Side-chain swaps in a nanobody against a Rap1a/Tai family immunity protein

The target is a Rap1a/Tai family immunity protein from Lamprocystis, possibly a single domain of it: MSPTIRSSALATALIAVMSLSAPASAVDDSSFNYETTKDLLAVCAAGMDAQAQVAAAFGCRAFIEATVQYHDAISDRKKLKRLICYPKGATIAGARDVFLAWGQKNADNTKQMNELPVVGLVRSLAQAYPCR

The starting nanobody, numbered sequentially like the target, is: QVQLQESGGGLVQAGGSLRLSCAASGSISDNYLATWYRQAPGKQREWVATMYRDGDGSYASSVEGRFTLSRDNAKNTVYLQMNSLKPEDTAVYYCNLIVGGVSYWGQGTQVTVSS

Computed backbone of the complex, before any changes:
């Protein structure tokens, strides 16, 4: 009876753990759940490149359009005081770019970034276009 | 109609400086929001800096302390002073103005920083 001693050469597989630093406001699948203002900012920022980011472009536009339509319809129907008074000729692309600029200024405000997307969107537009 | 013209781009050595201009032509109000973006080939467009209507500015962390916004309202022009340039700053730089709720974009100006 010969005891066979196998020399186990431990092949140490060097798994190069690359620390991937995600850029700020990077969009991913969870951003399209629209849970937070930060999510909508990420979608709208990615959507600026509409050819490369078609889903983000349409998602951002649709979200802003729905928010504007709801605000206008409720204000008119319920005779509530309007929060946002747009200049004549204002566009959804203009609203997007206002929201993005507001988001950059307020990126460190964790409370506002974690609010519902519509809250952040309306806050940014009401600050840009107050009613007098 | 507002038309934007960016200028001041070019080739510069690392550590050098450039001043970008974004001039609006046409009849516009004196209160506008101005933003600079940049885009390197194959990358997503990146926010650089915004000048708000009150003249306050905000900057991306990658450029803060090196880039400075200024404005000449008489000329409807926003400037981006870029100092201590790095190869990573190489991109096409775009100016965005929001005037009367309408978003206007220039065609971009190339900035190339060689090492």
């Amino acid at each position: 009876m010969s005891p066979t001693i196998r020399s186990s050469a431990l092949a140490t597989a060097l798994i190069a753990v690359m620390s991937l630093s995600a850029p700020a406001s990077a969009v991913d699948d969870s951003s399209f759940n629209y849970e937070t203002t930060k999510d909508l900012l990420a979608v709208c920022a990615a959507g600026m490149d509409a050819q490369a980011q078609v889903a983000a472009a349409f998602g951002c536009r649709a979200f802003i359009e729905a928010t504007v339509q709801y605000h206008d319809a409720i204000s008119d129907r319920k005779k509530l005081k309007r929060l946002i008074c747009y200049p004549k000729g204002a566009t959804i692309a203009g609203a997007r770019d206002v929201f993005l600029a507001w988001g950059q200024k307020n990126a460190d405000n964790t409370k506002q970034m974690n609010e519902l997307p519509v809250v952040g969107l309306v806050r940014s537009l009401a600050q840009a276009y107050p009613c007098r | 109609q507002v038309q934007l013209q960016e200028s001041g781009g070019g080739l510069v050595q690392a550590g050098g400086s450039l001043r970008l201009s974004c001039a609006a032509s046409g009849s516009i109000s004196d209160n506008y929001l101005a933003t600079w973006y940049r885009q390197a080939p194959g990358k997503q467009r990146e926010w650089v800096a915004t000048m708000y209507r009150d003249g306050d500015g905000s900057y991306a962390s990658s450029v803060e302390g090196r880039f400075t916004l200024s404005r000449d309202n008489a000329k409807n022009t926003v400037y981006l002073q870029m100092n201590s340039l790095k190869p990573e700053d190489t991109a096409v730089y775009y100016c965005n103005l929001i005037v009367g709720g309408v978003s206007y974009w220039g065609q971009g100006t190339q900035v190339t920083v060689s090492s």

All structures and binding effects described here come from computed models of the complex, and none has been measured.

What happens when Y52F removes a hydroxyl from the binder's CDR2? The design is predicted to bind far better. Y52 hydrogen-bonds to the backbone of target A101 and rests against target K105, whereas F52 keeps only the K105 contact. Elsewhere, binder Q44 meets target P23, and binder I98 leaves target D97. The hydrogen bond appears dispensable, though these contacts do not explain so large a gain. The Y52F design becomes the incumbent, the best so far and the base for the next trial.

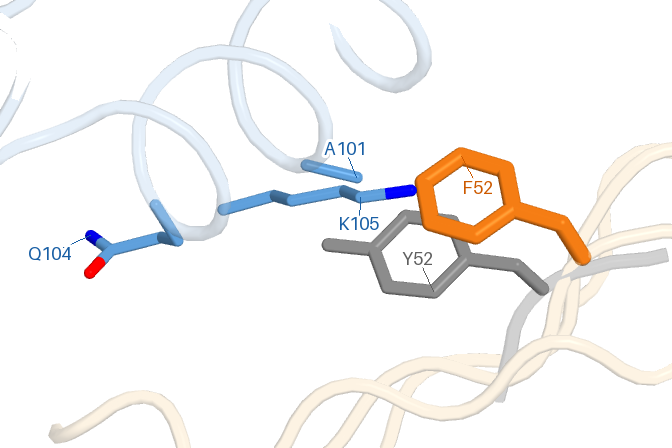
Y52F with target A101, Q104 and K105, showing the old side chain in gray, the new one in orange and the target's residues in blue. In every panel, a dashed line is a polar contact in that particular model; the text counts only contacts that most of the models share.

How does G57I, also in CDR2, compare with the incumbent? It is predicted to improve binding. Neither G57 nor I57 makes steady contact with the target, but binder F52 now lies against target A101 and W102. Binder I98 regains target D97, while the contact between binder Q44 and target P23 disappears. Isoleucine allows the backbone less freedom than glycine, so it may act indirectly by settling the loop that carries F52. The swap is carried forward.

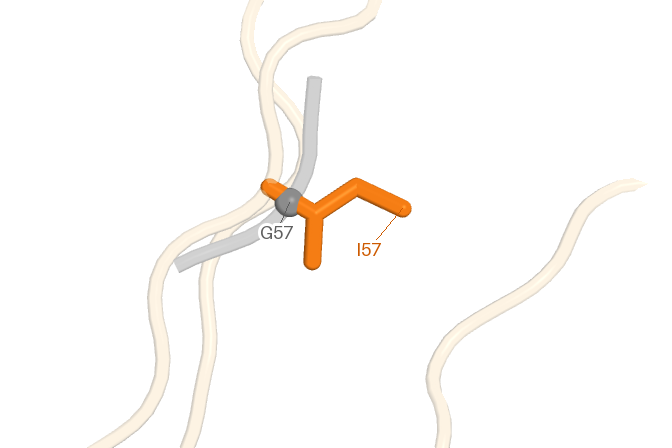
G57I, with no target residue near enough to be drawn.

What does G100D do in CDR3? Predicted binding stays about the same. Both glycine and aspartate only graze the target loop at P87, K88 and A90. An acid could in principle pair with K88, but no salt bridge appears, and the position seems too peripheral for the charge to matter. The incumbent keeps G100.

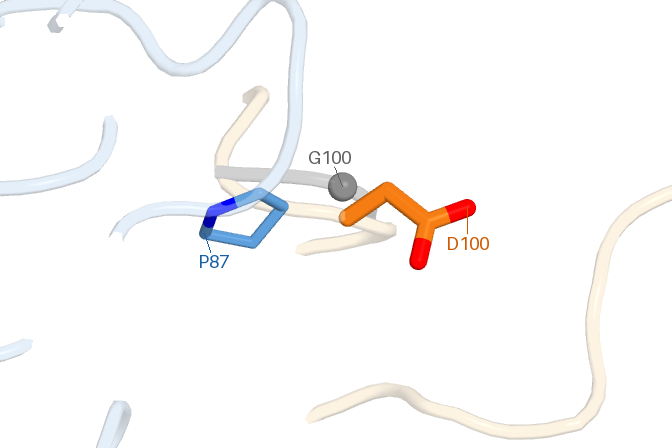
G100D near target P87, with the old binder laid onto the new pose.

What is the effect of T50I in CDR2? The swap is computed to be highly unfavorable. T50 just brushes target A101, and with I50 the complex can no longer be modelled with confidence. Isoleucine is larger and lacks the hydroxyl, so it may crowd the approach to the target helix, but an uncertain structure cannot confirm that. T50 stays.

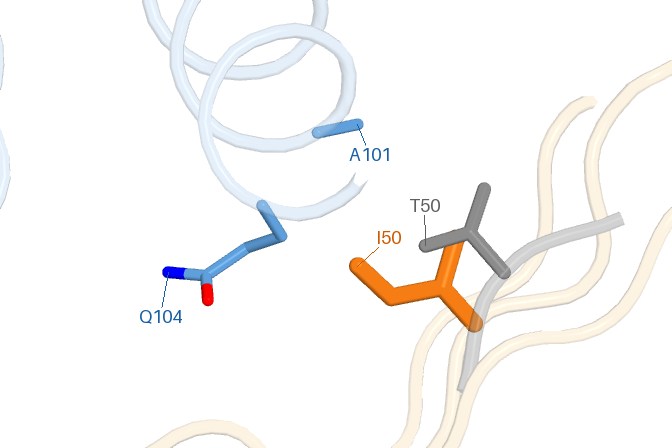
T50I with target A101 and Q104.

How does the design respond to I98V in CDR3? The result is a predicted gain. Binder I98 lies against target D97 and V98, while the shorter valine sits on target G94. Binder L33 now reaches target V98, and binder N96 both touches and hydrogen-bonds to target D97, although binder S103 loses its packing against that aspartate. Glycine leaves a helix surface open to close approach, and a smaller side chain opposite it plausibly lets the neighbors draw in. The incumbent now carries Y52F/G57I/I98V.

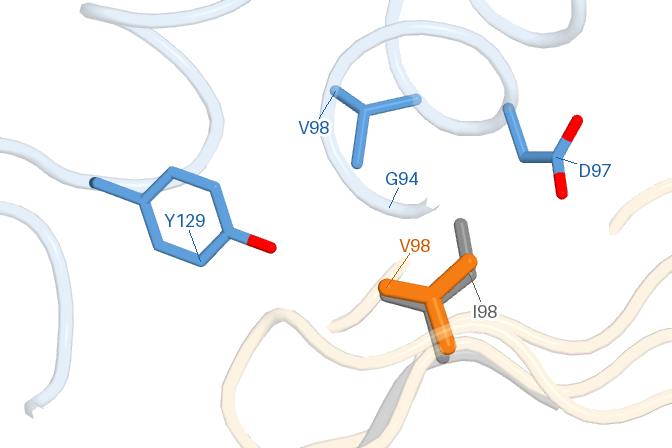
I98V with target G94, D97, V98 and Y129.

What follows from N96R, near the start of CDR3? The variant is predicted to bind much worse. Binder N96 sits against target D97 and hydrogen-bonds to it, but the arginine variant yields no reliable binding arrangement. Although its charge complements D97, arginine is probably too long for a space that asparagine already spans. The target's own R96 is nearby and might also repel it. The incumbent is unchanged.

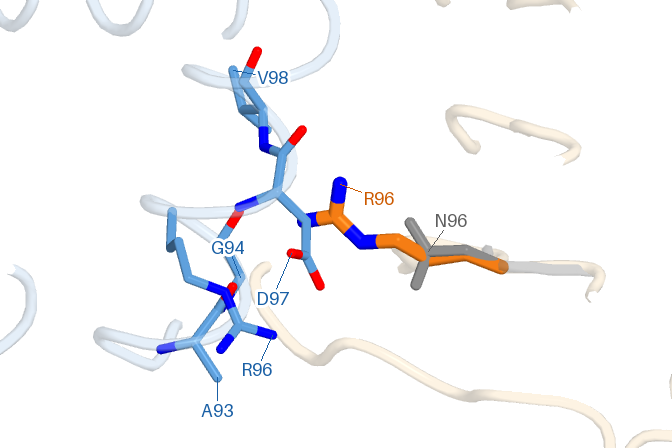
N96R laid onto the earlier design's pose, with target A93, G94, R96, D97 and V98.

Does L33T in CDR1 make a difference? There is little predicted change. L33 covers target V98 and A101, whereas T33 hardly reaches the valine. Binder V98 picks up contact with target V98, and binder R45 loses target M48. The neighbor's new contact may make up for the nonpolar surface that leucine supplied. L33 is retained.

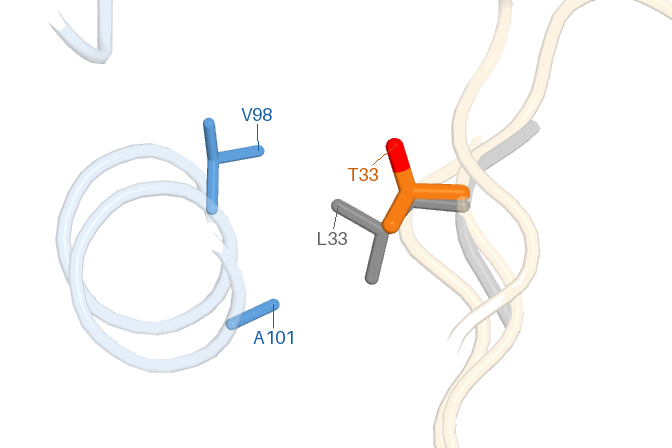
L33T with target V98 and A101.

Where does R53Y in CDR2 leave the design? It is predicted to bind about as well as the incumbent. R53 hydrogen-bonds to the backbone of target A128 and leans on target Y129. Y53 lies against both residues and hydrogen-bonds to Y129 instead. One set of contacts replaces another, and the positive charge seems unnecessary. The swap is not adopted.

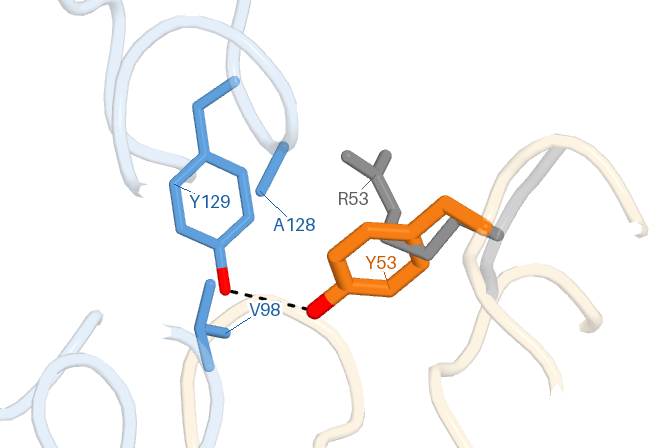
R53Y with target V98, A128 and Y129.

What comes of N96S in CDR3? It is predicted to impair binding. Serine scarcely touches target D97, losing both the hydrogen bond and the close fit of asparagine. Binder R45 also parts from target M48, and new contacts from binder Q44 to target A24 and S25 do not make up the difference. Taken with N96R, this suggests that the position needs a polar side chain of the proper length, with serine too short and arginine too long. N96 remains.

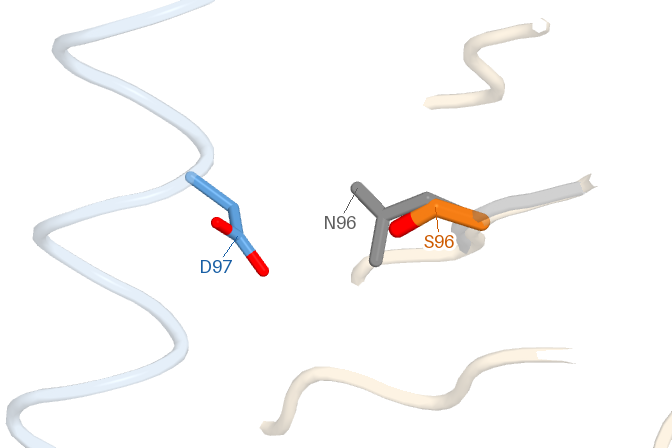
N96S with target D97.

How does F52M fare in CDR2? This swap brings a predicted loss. F52 nestles against target A101, W102 and K105, while M52 holds no lasting contact, and binder R45 loses target M48. Methionine is also nonpolar, so hydrophobicity alone seems insufficient. A flat, rigid ring probably fits this stretch of helix better than a flexible chain does. The incumbent keeps F52.

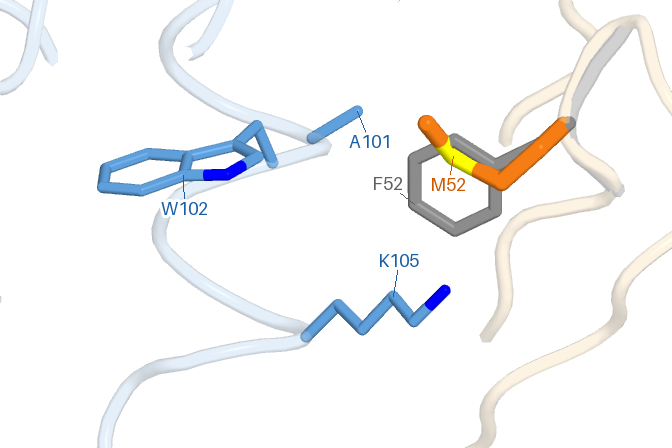
F52M with target A101, W102 and K105.

What about R53V in the same loop? It is computed to be roughly neutral. Valine gives up the hydrogen bond to target A128 and the contact with target Y129, and forms nothing steady in their place. Since arginine, tyrosine and valine perform alike, these contacts apparently contribute little overall. R53 stays.

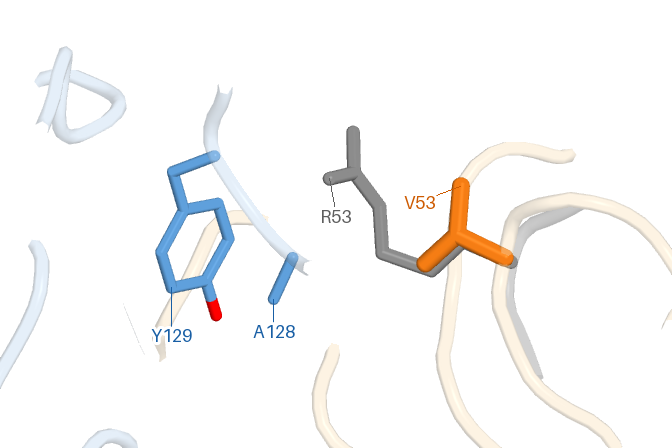
R53V with target A128 and Y129.

What does S58E in CDR2 do to the complex? It is predicted to diminish binding sharply. Both serine and glutamate touch target K105, but glutamate forms no salt bridge with it. Binder T50 loses target A101, while binder V102 gains target T91. A second acid close to binder D56, the starting design's partner for K105, may disturb the loop, though the contacts account poorly for a loss this large. The swap is dropped.

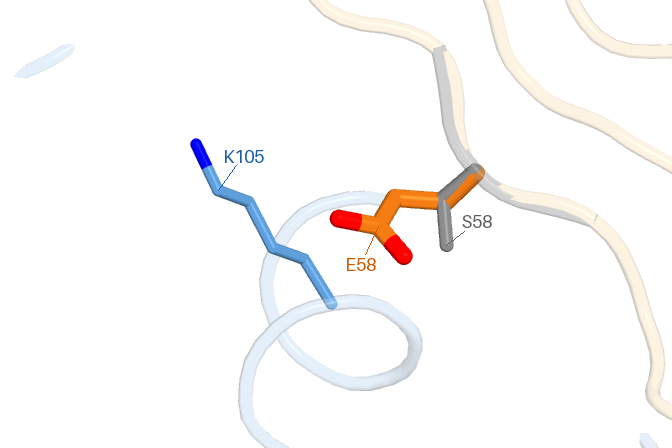
S58E with target K105, with the old binder laid onto the new pose.

What happens if F52Y returns the hydroxyl to CDR2? Predicted binding is essentially unchanged. Y52 restores the hydrogen bond to the backbone of target A101 and touches A101 and K105, but lacks the W102 contact of F52. Binder Q39 gains a hydrogen bond to target D49, while binder T50, R53 and S58 lose their packing on target A101, Y129 and K105, respectively. The large predicted advantage of Y52F in the first trial therefore seems to depend on context, since either ring serves once I57 and V98 are in the binder. F52 is kept.

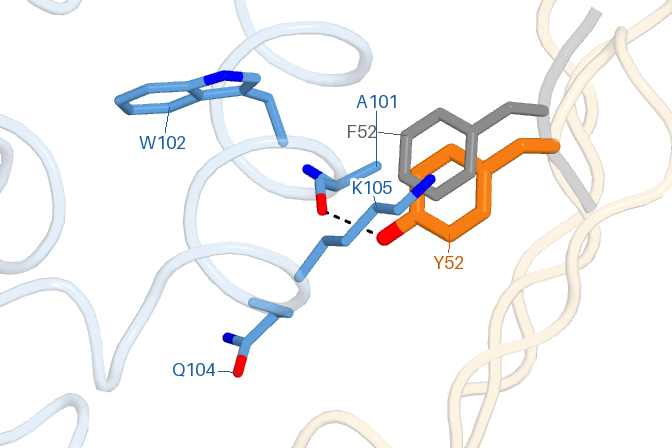
F52Y with target A101, W102, Q104 and K105.

How does S103K in CDR3 turn out? The outcome is a large predicted loss. S103 fits against target A93 and hydrogen-bonds to target D97, whereas the lysine variant has no dependable modelled placement. As with N96R, a long cation next to D97 does poorly, perhaps because there is room only for a short polar group. The incumbent stands.

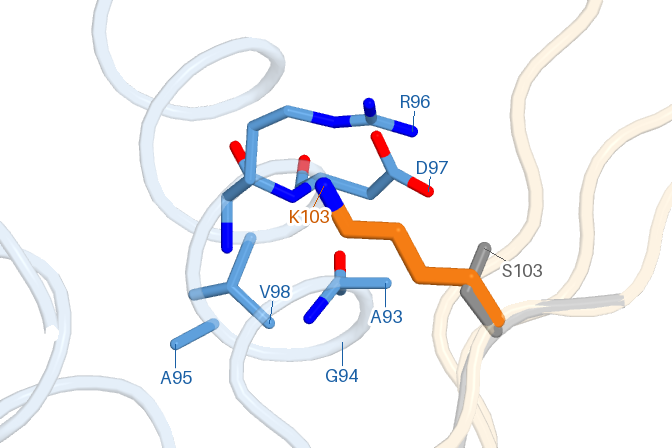
S103K laid onto the earlier design's pose, with the target helix from A93 to V98.

What is the result of T35D in CDR1? It is predicted to impair binding severely. T35 makes only glancing contact with target A101, and with D35 the model cannot dock the binder confidently. The swap may bury a negative charge between nonpolar A101 and acidic D97 on the target, which would be costly. T35 is retained.

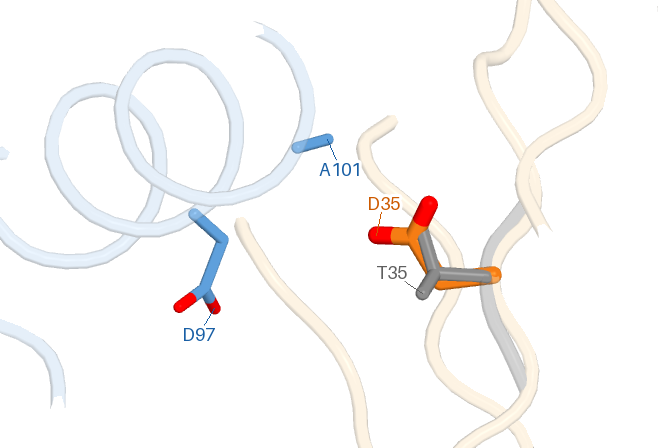
T35D laid onto the earlier design's pose, with target D97 and A101.

The best design overall is Y52F/G57I/I98V, which has a confidently modelled interface and is predicted to bind far better than the start. Its sequence is: QVQLQESGGGLVQAGGSLRLSCAASGSISDNYLATWYRQAPGKQREWVATMFRDGDISYASSVEGRFTLSRDNAKNTVYLQMNSLKPEDTAVYYCNLVVGGVSYWGQGTQVTVSS

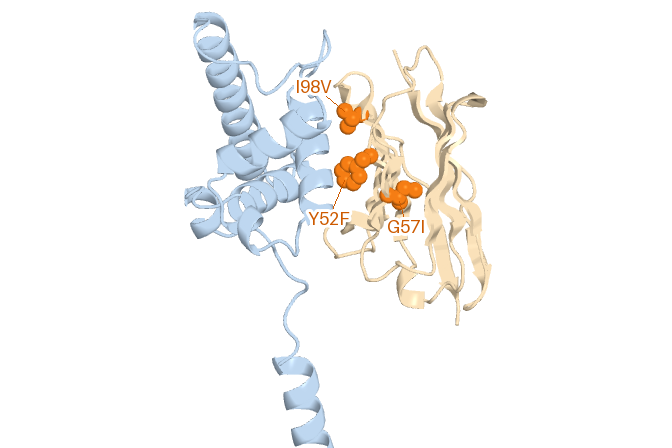
The whole final complex, with the target in pale blue, the binder in pale orange and the side chains that differ from the start as orange spheres.

The predictions favor a binder that fits closely along the target helix from A93 to K105. At one end, target D97 takes hydrogen bonds from binder N96, S103 and W105, with asparagine preferred at 96 and serine at 103. Valine suits binder position 98, opposite target G94. At the other end, target A101, W102 and K105 call for an aromatic ring at binder position 52, supported indirectly by isoleucine at 57.

The modelled interface also includes a salt bridge from binder D56 to target K105 and hydrogen bonds from the backbone of binder G101 to target T91. In the framework, binder W47 meets target Q104, and binder Y37, R45 and W105 gather around target M48. These binder positions are not varied here, so their individual worth is untested.

Binder positions 33, 53 and 100 tolerate the swaps tried. The predictions argue against long cations at 96 or 103, serine at 96, methionine at 52, isoleucine at 50 and acids at 35 or 58. Around this helix they favor side chains that fit the available space over added charges, even where a charge looks complementary.